# Nanobody mutations at the interface with a putative integrase from Orientia tsutsugamushi

Target, the putative integrase or possibly one domain of it: MDERRKINKERREKREKRLKLKNELTFGQVHVKYTEYSSLYHKSWKIMAQRVKRYLESLYNKKISEITKEDIQKIFDEITARKHYVTANSILKLLSPIFNKAIEWD

Starting nanobody (VHH): QVQLVQSGGGLVQAGGSLRLSCAASVRISSLGYMGWYRQAPGKQRELVADILPGGGTIYADSGKGRFTISRDNAKNTVYLQMNRLKPEDTAVYYCHALGISPPVTDAWGQGTQVTVSS

The two are predicted to dock like this:
């Protein structure tokens, strides 16, 4: 009985952990929440949101924990190859506040 | 899985109007961005318009002043009213929705052709 209860508890806990990991927010979901927040406090929220949607779409379905430095470098290289240097810098400046808000929102 | 079913579109003369509709299989209050992209042959897909859960709207410059995005939460539907259409608006238009809660990611409608004749 104690061995059977221990096994069932471990299986339940493993299943619950998998669900929590599957429930981690993606970059796109964080960006929606960030844009709602930004719309209340920042005059340029529309242009910033448009830039993120245009240039960072490839990140949208990635879990926050799955986004790597290489992912970001590749996007930056693509934008600078188009000679959109001001846009590239503005996107990089937006990433820190977006990720910081993701931490606040878990 | 969220499914998006588009209606509307077709052939219209320059200066004419069309209204595109996109019905969702879930309550749209549980979605993030919902809106429209378009893709002309040989071109990259581009944003046309988006609407936020709180009602804020975003428009690309190409349709600004001519296109209006709206939603009807009771019908789970988002609309794009396109006025004063130009031949340059000819493209396949795609509805897009982004989920706001895991595990939902994003969904795309099937696409609808809009052709604007001169």
């Amino acid at each position: 009985m104690d061995e059977r209860r221990k096994i069932n508890k471990e299986r339940r806990e493993k299943r619950e952990k998998r669900l929590k990991l599957k429930n981690e927010l993606t970059f796109g979901q964080v960006h929606v929440k960030y844009t709602e927040y930004s719309s209340l406090y920042h005059k340029s929220w529309k242009i910033m949101a448009q830039r993120v949607k245009r240039y960072l779409e490839s990140l949208y379905n990635k879990k926050i924990s799955e986004i790597t430095k290489e992912d970001i470098q590749k996007i930056f290289d693509e934008i600078t190859a188009r000679k959109h240097y001001v846009t590239a810098n503005s996107i990089l400046k937006l990433l820190s506040p977006i990720f910081n808000k993701a931490i606040e929102w878990d | 899985q969220v499914q998006l079913v588009q209606s509307g579109g077709g052939l219209v003369q320059a200066g004419g109007s069309l209204r595109l509709s996109c019905a969702a299989s879930v309550r749209i209050s549980s979605l993030g961005y919902m809106g429209w992209y378009r893709q002309a042959p040989g071109k990259q897909r581009e944003l046309v318009a988006d609407i936020l859960p709180g009602g804020g709207t975003i428009y690309a410059d190409s349709g600004k002043g001519r296109f209006t995005i709206s939603r009807d939460n009771a019908k789970n539907t988002v609309y794009l009213q396109m006025n004063r259409l130009k031949p340059e608006d000819t493209a396949v238009y795609y509805c897009h929705a982004l989920g706001i809660s895991p595990p939902v990611t994003d969904a795309w409608g099937q696409g609808t052709q809009v052709t604007v004749s001169s």

The site is largely helical. On the target, Gly28, His31, Val32, Trp45 and Tyr60 offer packing surface among polar and charged residues such as Gln29, Thr35, Glu36, Lys53 and Glu57, with Leu25 and Asn61 in adjoining loops. Numbering is sequential along each chain rather than by an antibody scheme, and every mutation is in the binder. All structures and effects are computed, with designs judged by interface scores, and none is measured.

## CDR1 and CDR2 at the target helices

Tyr33→Phe in CDR1 is inferior by the score to the starting design. Tyr33 packs against the target's His31, Val32, Thr35 and Lys53 and hydrogen-bonds to Thr35, whereas the mutant has no reliable pose. Phenylalanine keeps the ring but lacks the hydroxyl, which may matter in this starting arrangement.

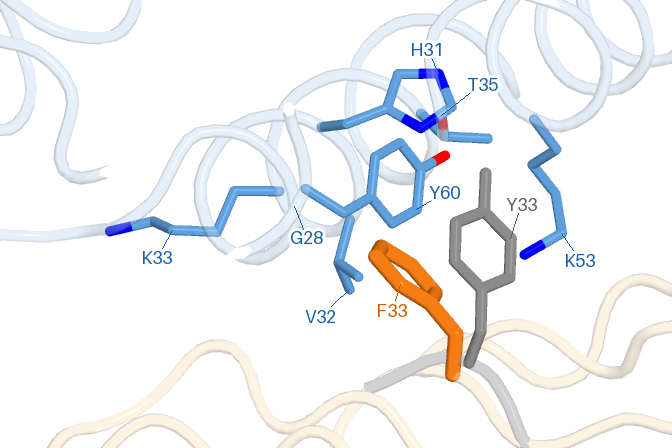
Tyr33→Phe near target His31, Val32, Thr35 and Lys53, with the old side chain gray, the new one orange and target residues blue. These views use one predicted model apiece and draw its polar contacts as dashes; a bond that most other predictions lack is treated as absent in the text.

Gly54→Ser in CDR2 leaves the score essentially unchanged and is not retained. Serine keeps the backbone hydrogen bond to the target's Glu36 and adds another to the same residue. An exposed hydroxyl already bonds well to water, which may explain the lack of gain.

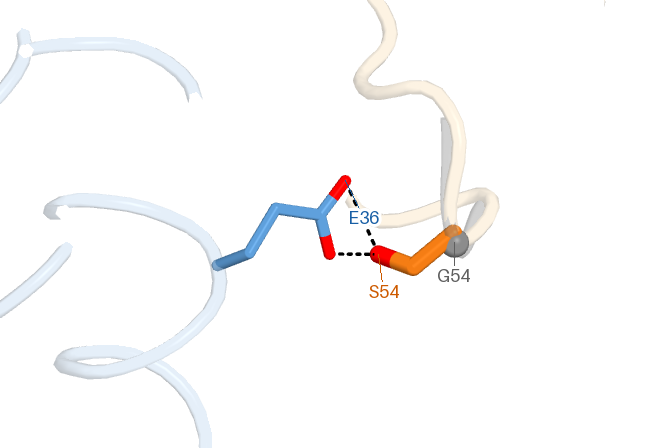
Gly54→Ser beside target Glu36.

With Ile58→Thr, the modelled interaction gets weaker and no dependable pose emerges. Ile58 in CDR2 rests against the target's Trp45, and the smaller, more polar threonine probably covers that ring less well.

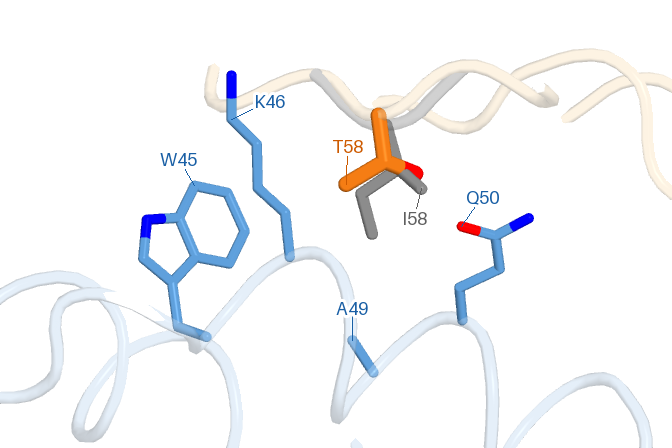
Ile58→Thr with target Trp45, Lys46, Ala49 and Gln50.

Pro53→Leu is inferior by the score, and its placement is uncertain. Pro53 lies against the target's Val32 and Glu36. Leucine is also nonpolar, so the cost may come from its greater reach or from losing proline's restraint on the CDR2 backbone.

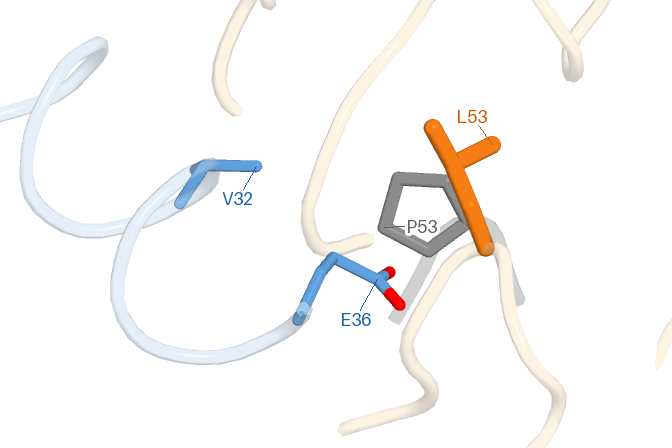
Pro53→Leu beside target Val32 and Glu36.

## CDR3 and its neighbouring loops

Tyr33→Gln/Tyr59→Thr/Ile100→His/Ser101→Gln weakens the modelled interaction, leaving no trustworthy pose. The binder's Tyr59 and Ile100 only graze the target, and Ser101 bonds to target Gln29 through the backbone. Loss of the well-packed ring at position 33 is a plausible cause, although the four mutations cannot be separated.

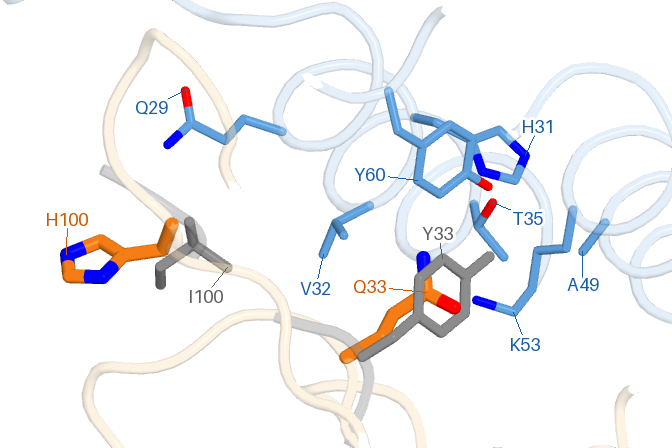
Tyr33→Gln and Ile100→His with target Gln29, His31, Val32, Thr35 and Lys53.

The CDR3 design Leu98→Asp/Ile100→Tyr/Ser101→Arg/Val104→Ile is inferior by the score and cannot be placed with confidence. The binder's Ser101 and Val104 make backbone hydrogen bonds to target Gln29, while Leu98 packs against target Gly28, Val32 and Tyr60. A carboxylate would be costly to bury on that nonpolar patch, though the other mutations may contribute.

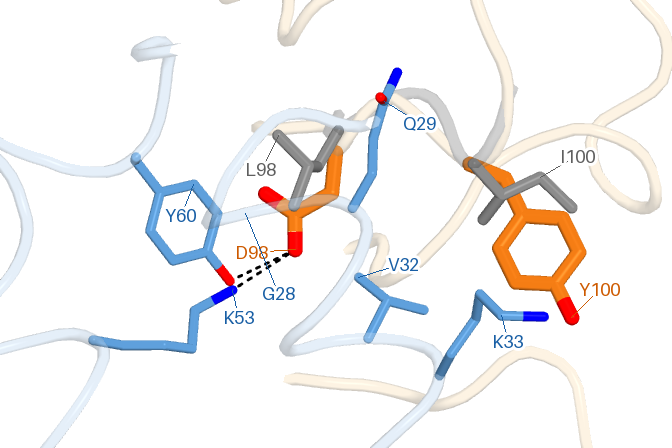
Leu98→Asp and Ile100→Tyr with target Gly28, Gln29, Val32 and Tyr60.

Under Gly32→Leu/Gly99→Leu, the modelled interaction gets weaker and the pose is unresolved. These glycines, in CDR1 and CDR3, just brush the target's Val32 and Gln29, respectively. There may be no room for leucine, or the loops may need backbone angles that glycine adopts most easily.

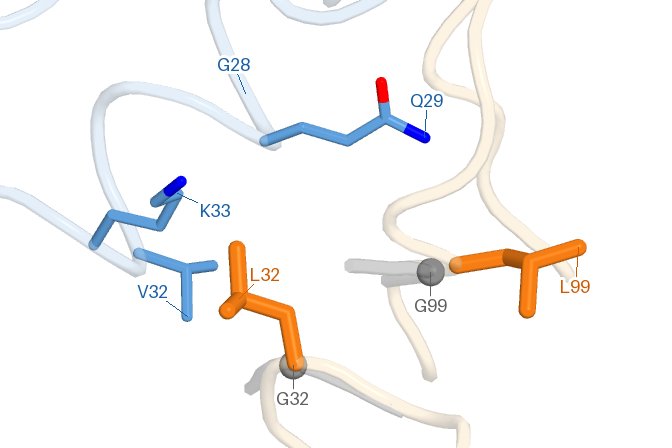
Gly32→Leu and Gly99→Leu near target Gly28, Gln29 and Val32.

## CDR2 beside target Glu36 and Trp45

Gly54→Asp is inferior by the score and yields no convincing pose. The glycine backbone bonds to the target's Glu36, so aspartate would bring two negative charges together. Repulsion is a likely explanation, given that neutral serine is tolerated here.

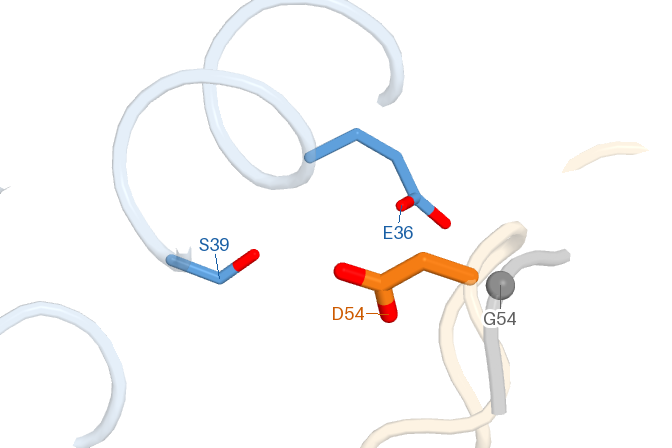
Gly54→Asp near target Glu36 and Ser39.

Leu52→Ile/Ile58→Thr/Ile100→Ser/Asp106→His gives a weaker modelled interaction, with no settled pose. Leu52 packs against the target's Thr35, Glu36 and Trp45, and Asp106 hydrogen-bonds to target Asn61. Ile58→Thr is unfavorable alone and could account for the decline, so little can be concluded about the others.

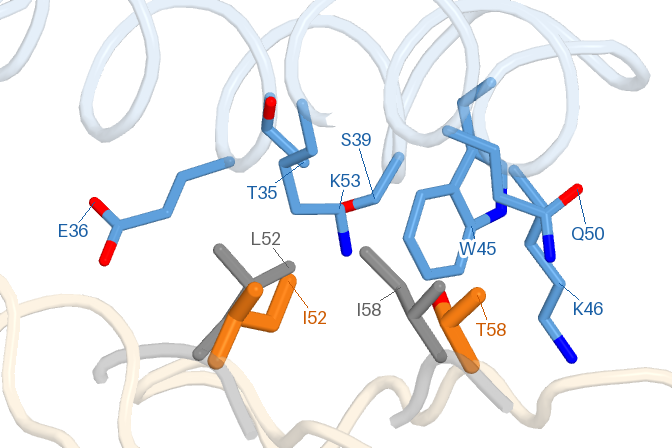
Leu52→Ile and Ile58→Thr with target Thr35, Glu36 and Trp45.

Gly56→Leu strengthens the modelled interaction and becomes the best design so far. Glycine hardly reaches the target's Trp45, whereas leucine packs against both Trp45 and Glu36, probably filling vacant space beside the ring. The pose also shifts. Binder Leu98 gains packing with target Lys53 and Glu57, and binder Ile100 gains a backbone hydrogen bond to target Thr26. In exchange, binder Leu47 and Asp50 stop packing against Lys53, and binder Leu52 leaves Glu36.

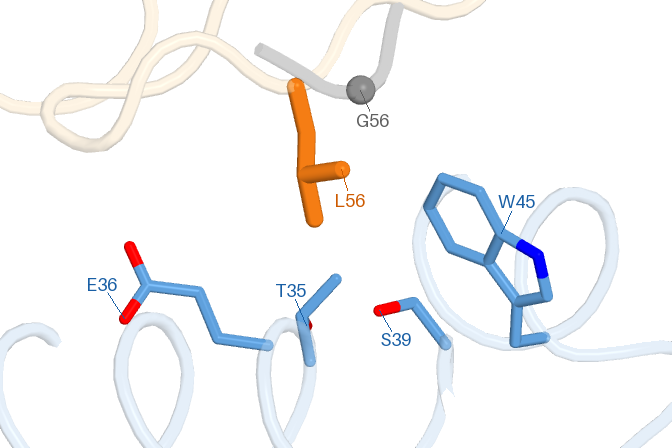
Gly56→Leu with target Thr35, Glu36, Ser39 and Trp45.

Leu56→Val/Thr105→Trp is far inferior by the score to the Leu56 design and lacks a credible pose. The shorter valine may fail to span the gap to target Trp45 and Glu36. Alternatively, tryptophan may be too bulky for CDR3 position 105, where threonine only skims target Asn61.

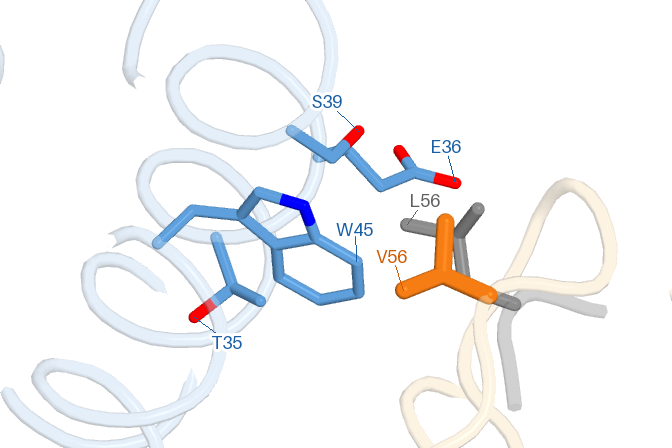
Leu56→Val with target Thr35, Glu36, Ser39 and Trp45.

## The surface around target Lys53, Glu57 and Tyr60

With Tyr33→His/Asp50→Ser/Gly99→Arg/Ile100→Ala, the modelled interaction gets much weaker and no pose is well supported. In the best design so far, Tyr33 packs against the target's His31, Lys53 and Tyr60, Asp50 forms a salt bridge with Lys53, and Ile100 lies against target Gly28, Gln29 and Tyr60. Removing the charge pair and reducing nonpolar surface could both hurt, as could replacing Gly99 with a long, charged side chain.

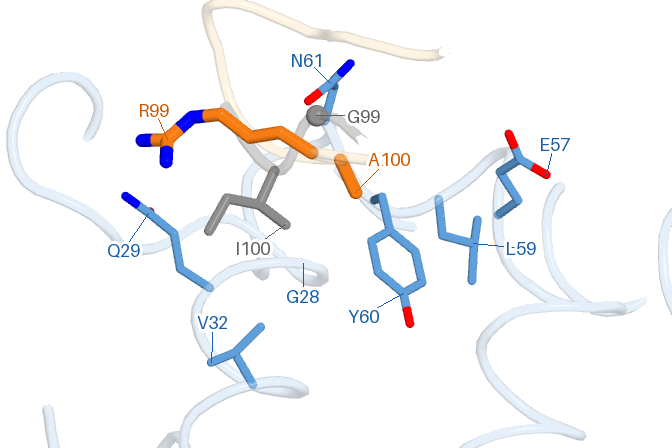
Ile100→Ala and Gly99→Arg with target Gly28, Gln29, Glu57, Tyr60 and Asn61.

Val104→Leu/Asp106→Thr is superior by the score, and both CDR3 mutations are carried forward. Position 104 keeps its backbone hydrogen bond to the target's Asn61. In the current pose, Asp106 sits near the like-charged target Glu57, and threonine hydrogen-bonds to that glutamate instead. Relief of repulsion is a reasonable explanation, although neither mutation is tested alone.

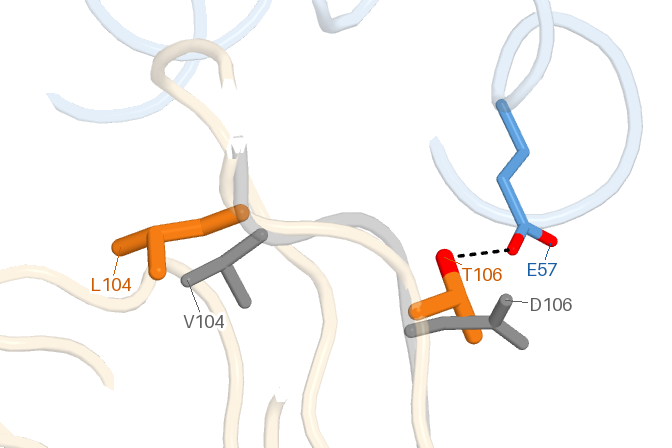
Asp106→Thr and Val104→Leu with target Glu57.

Ile28→Val/Tyr33→Phe/Gly54→Ser/Leu98→Val makes the modelled interaction stronger, and all four mutations join the best design so far. Phe33 gives up the hydrogen bond to target Thr35, keeps its packing with target His31 and Lys53, and adds target Val32. Ser54 hydrogen-bonds to and packs against target Glu36. Val98 stays on target Tyr60 while trading Glu57 for Lys53, and binder position 28 has no steady contact before or after.

No single mutation can be credited. On the starting design, Tyr33→Phe is unfavorable and Gly54→Ser is neutral, so their effects may depend on the surrounding residues and the pose.

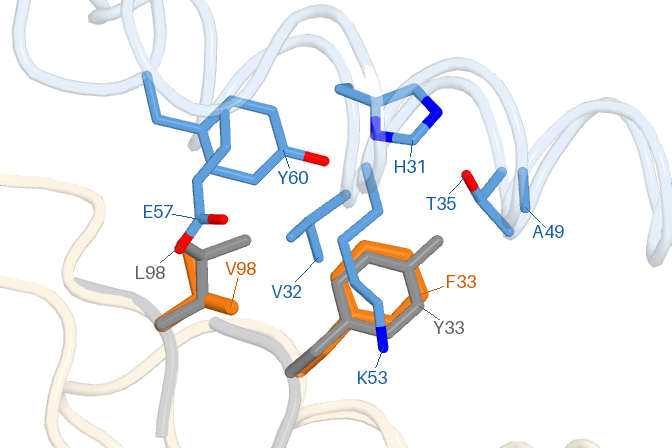
Tyr33→Phe and Leu98→Val with target His31, Val32, Lys53, Glu57 and Tyr60.

## CDR3 near target Gln29 and Val32, together with CDR2

Ile100→Leu is superior by the score and is kept. Isoleucine packs against the target's Gly28, Gln29 and Tyr60 and makes a backbone hydrogen bond to Thr26, yet leucine only lightly touches target Gln29 and Val32. These local contacts do not explain the gain, which may instead come from the accompanying shift in pose.

Binder Phe33 now reaches target Tyr60, and framework residues Gln44 and Leu47 gain a hydrogen bond to target Arg82 and packing with target Lys53, respectively. Binder Tyr37 loses its hydrogen bond to Lys53, while binder Leu47 and Asp50 lose contact with target Gln50.

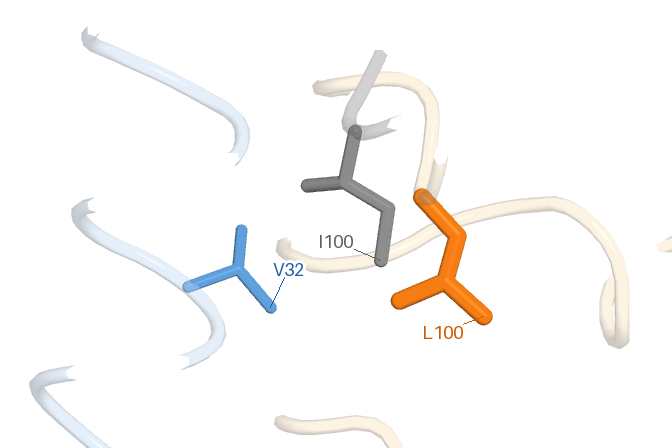
Ile100→Leu near target Val32.

Asp50→Tyr/Leu52→Ile/Leu56→Gln/Val98→Ser greatly weakens the modelled interaction, and the complex has no reliable arrangement. Tyrosine cannot form the salt bridge of Asp50 with target Lys53. Polar residues replace Leu56 on target Trp45 and Val98 on target Gly28, Val32 and Tyr60, and isoleucine changes the shape of another Trp45 contact. Any of these could contribute.

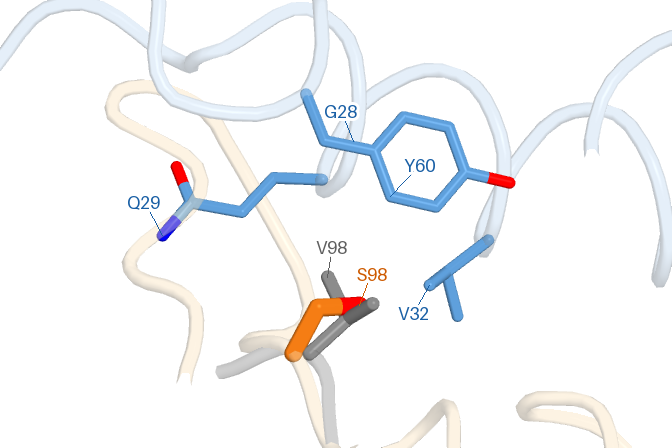
Val98→Ser with target Gly28, Gln29, Val32 and Tyr60.

Ser54→Lys/Leu100→Ile is inferior by the score to the best design so far. Despite its complementary charge, Lys54 merely packs against target Glu36, and serine's hydrogen bonds are lost. Ile100 recovers its earlier contacts, but the pose shifts and the binder's Phe33, Gln44 and Leu47 lose their contacts with target Tyr60, Arg82 and Lys53. Gains elsewhere, including binder Leu56 on target Ser39, apparently do not compensate. Since the reversal at position 100 could explain the decline, the effect of lysine remains uncertain.

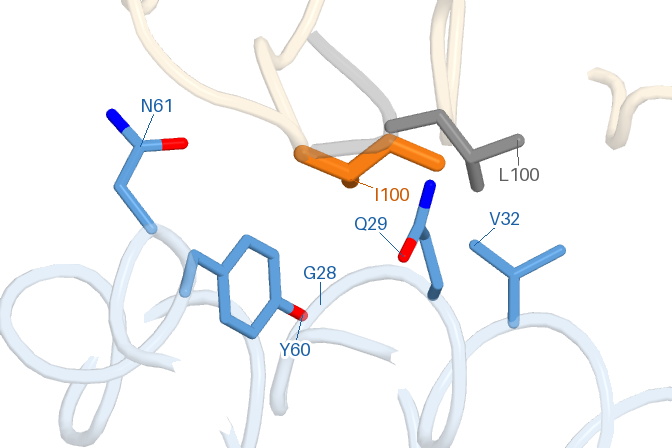
Leu100→Ile with target Gly28, Gln29, Val32, Tyr60 and Asn61.

## The complete interface

The best design overall carries Ile28→Val/Tyr33→Phe/Gly54→Ser/Gly56→Leu/Leu98→Val/Ile100→Leu/Val104→Leu/Asp106→Thr. It is far superior by the score to the start, and its interface is predicted with moderate confidence.

Final nanobody: QVQLVQSGGGLVQAGGSLRLSCAASVRVSSLGFMGWYRQAPGKQRELVADILPSGLTIYADSGKGRFTISRDNAKNTVYLQMNRLKPEDTAVYYCHAVGLSPPLTTAWGQGTQVTVSS

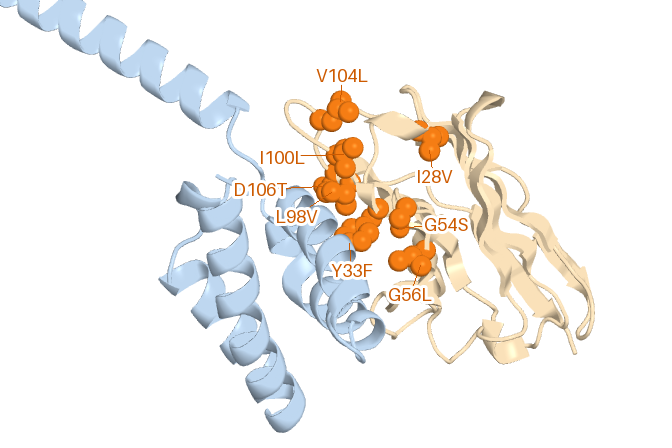
The final complex, with the target pale blue, the binder pale orange and side chains that differ from the start as orange spheres.

The predictions favor nonpolar cover over two parts of this target. Binder Leu52, Leu56 and Ile58 surround target Trp45, with single mutations supporting leucine at 56 and isoleucine at 58. An aromatic ring at binder position 33 and an aliphatic residue at 98 cover target Val32 and Tyr60, with Pro53 also resting on Val32. Leucine is preferred to isoleucine at 100, apparently through its effect on the pose.

The favored polar arrangement pairs binder Asp50 with target Lys53 and places a small, neutral residue at 54 beside target Glu36. Neutral Thr106 ends up bonded to target Asn61, while binder His96 bonds to target Glu57 and positions 101 and 104 make backbone hydrogen bonds to target Gln29.

The predictions argue against acidic side chains near target Glu36 and against replacing binder Pro53 with leucine or Ile58 with threonine. On the less direct evidence of combined mutations, they also disfavor an acid near target Glu57, loss of the Asp50 salt bridge, polar residues at binder positions 56 and 98, and bulk in place of binder Gly32 and Gly99.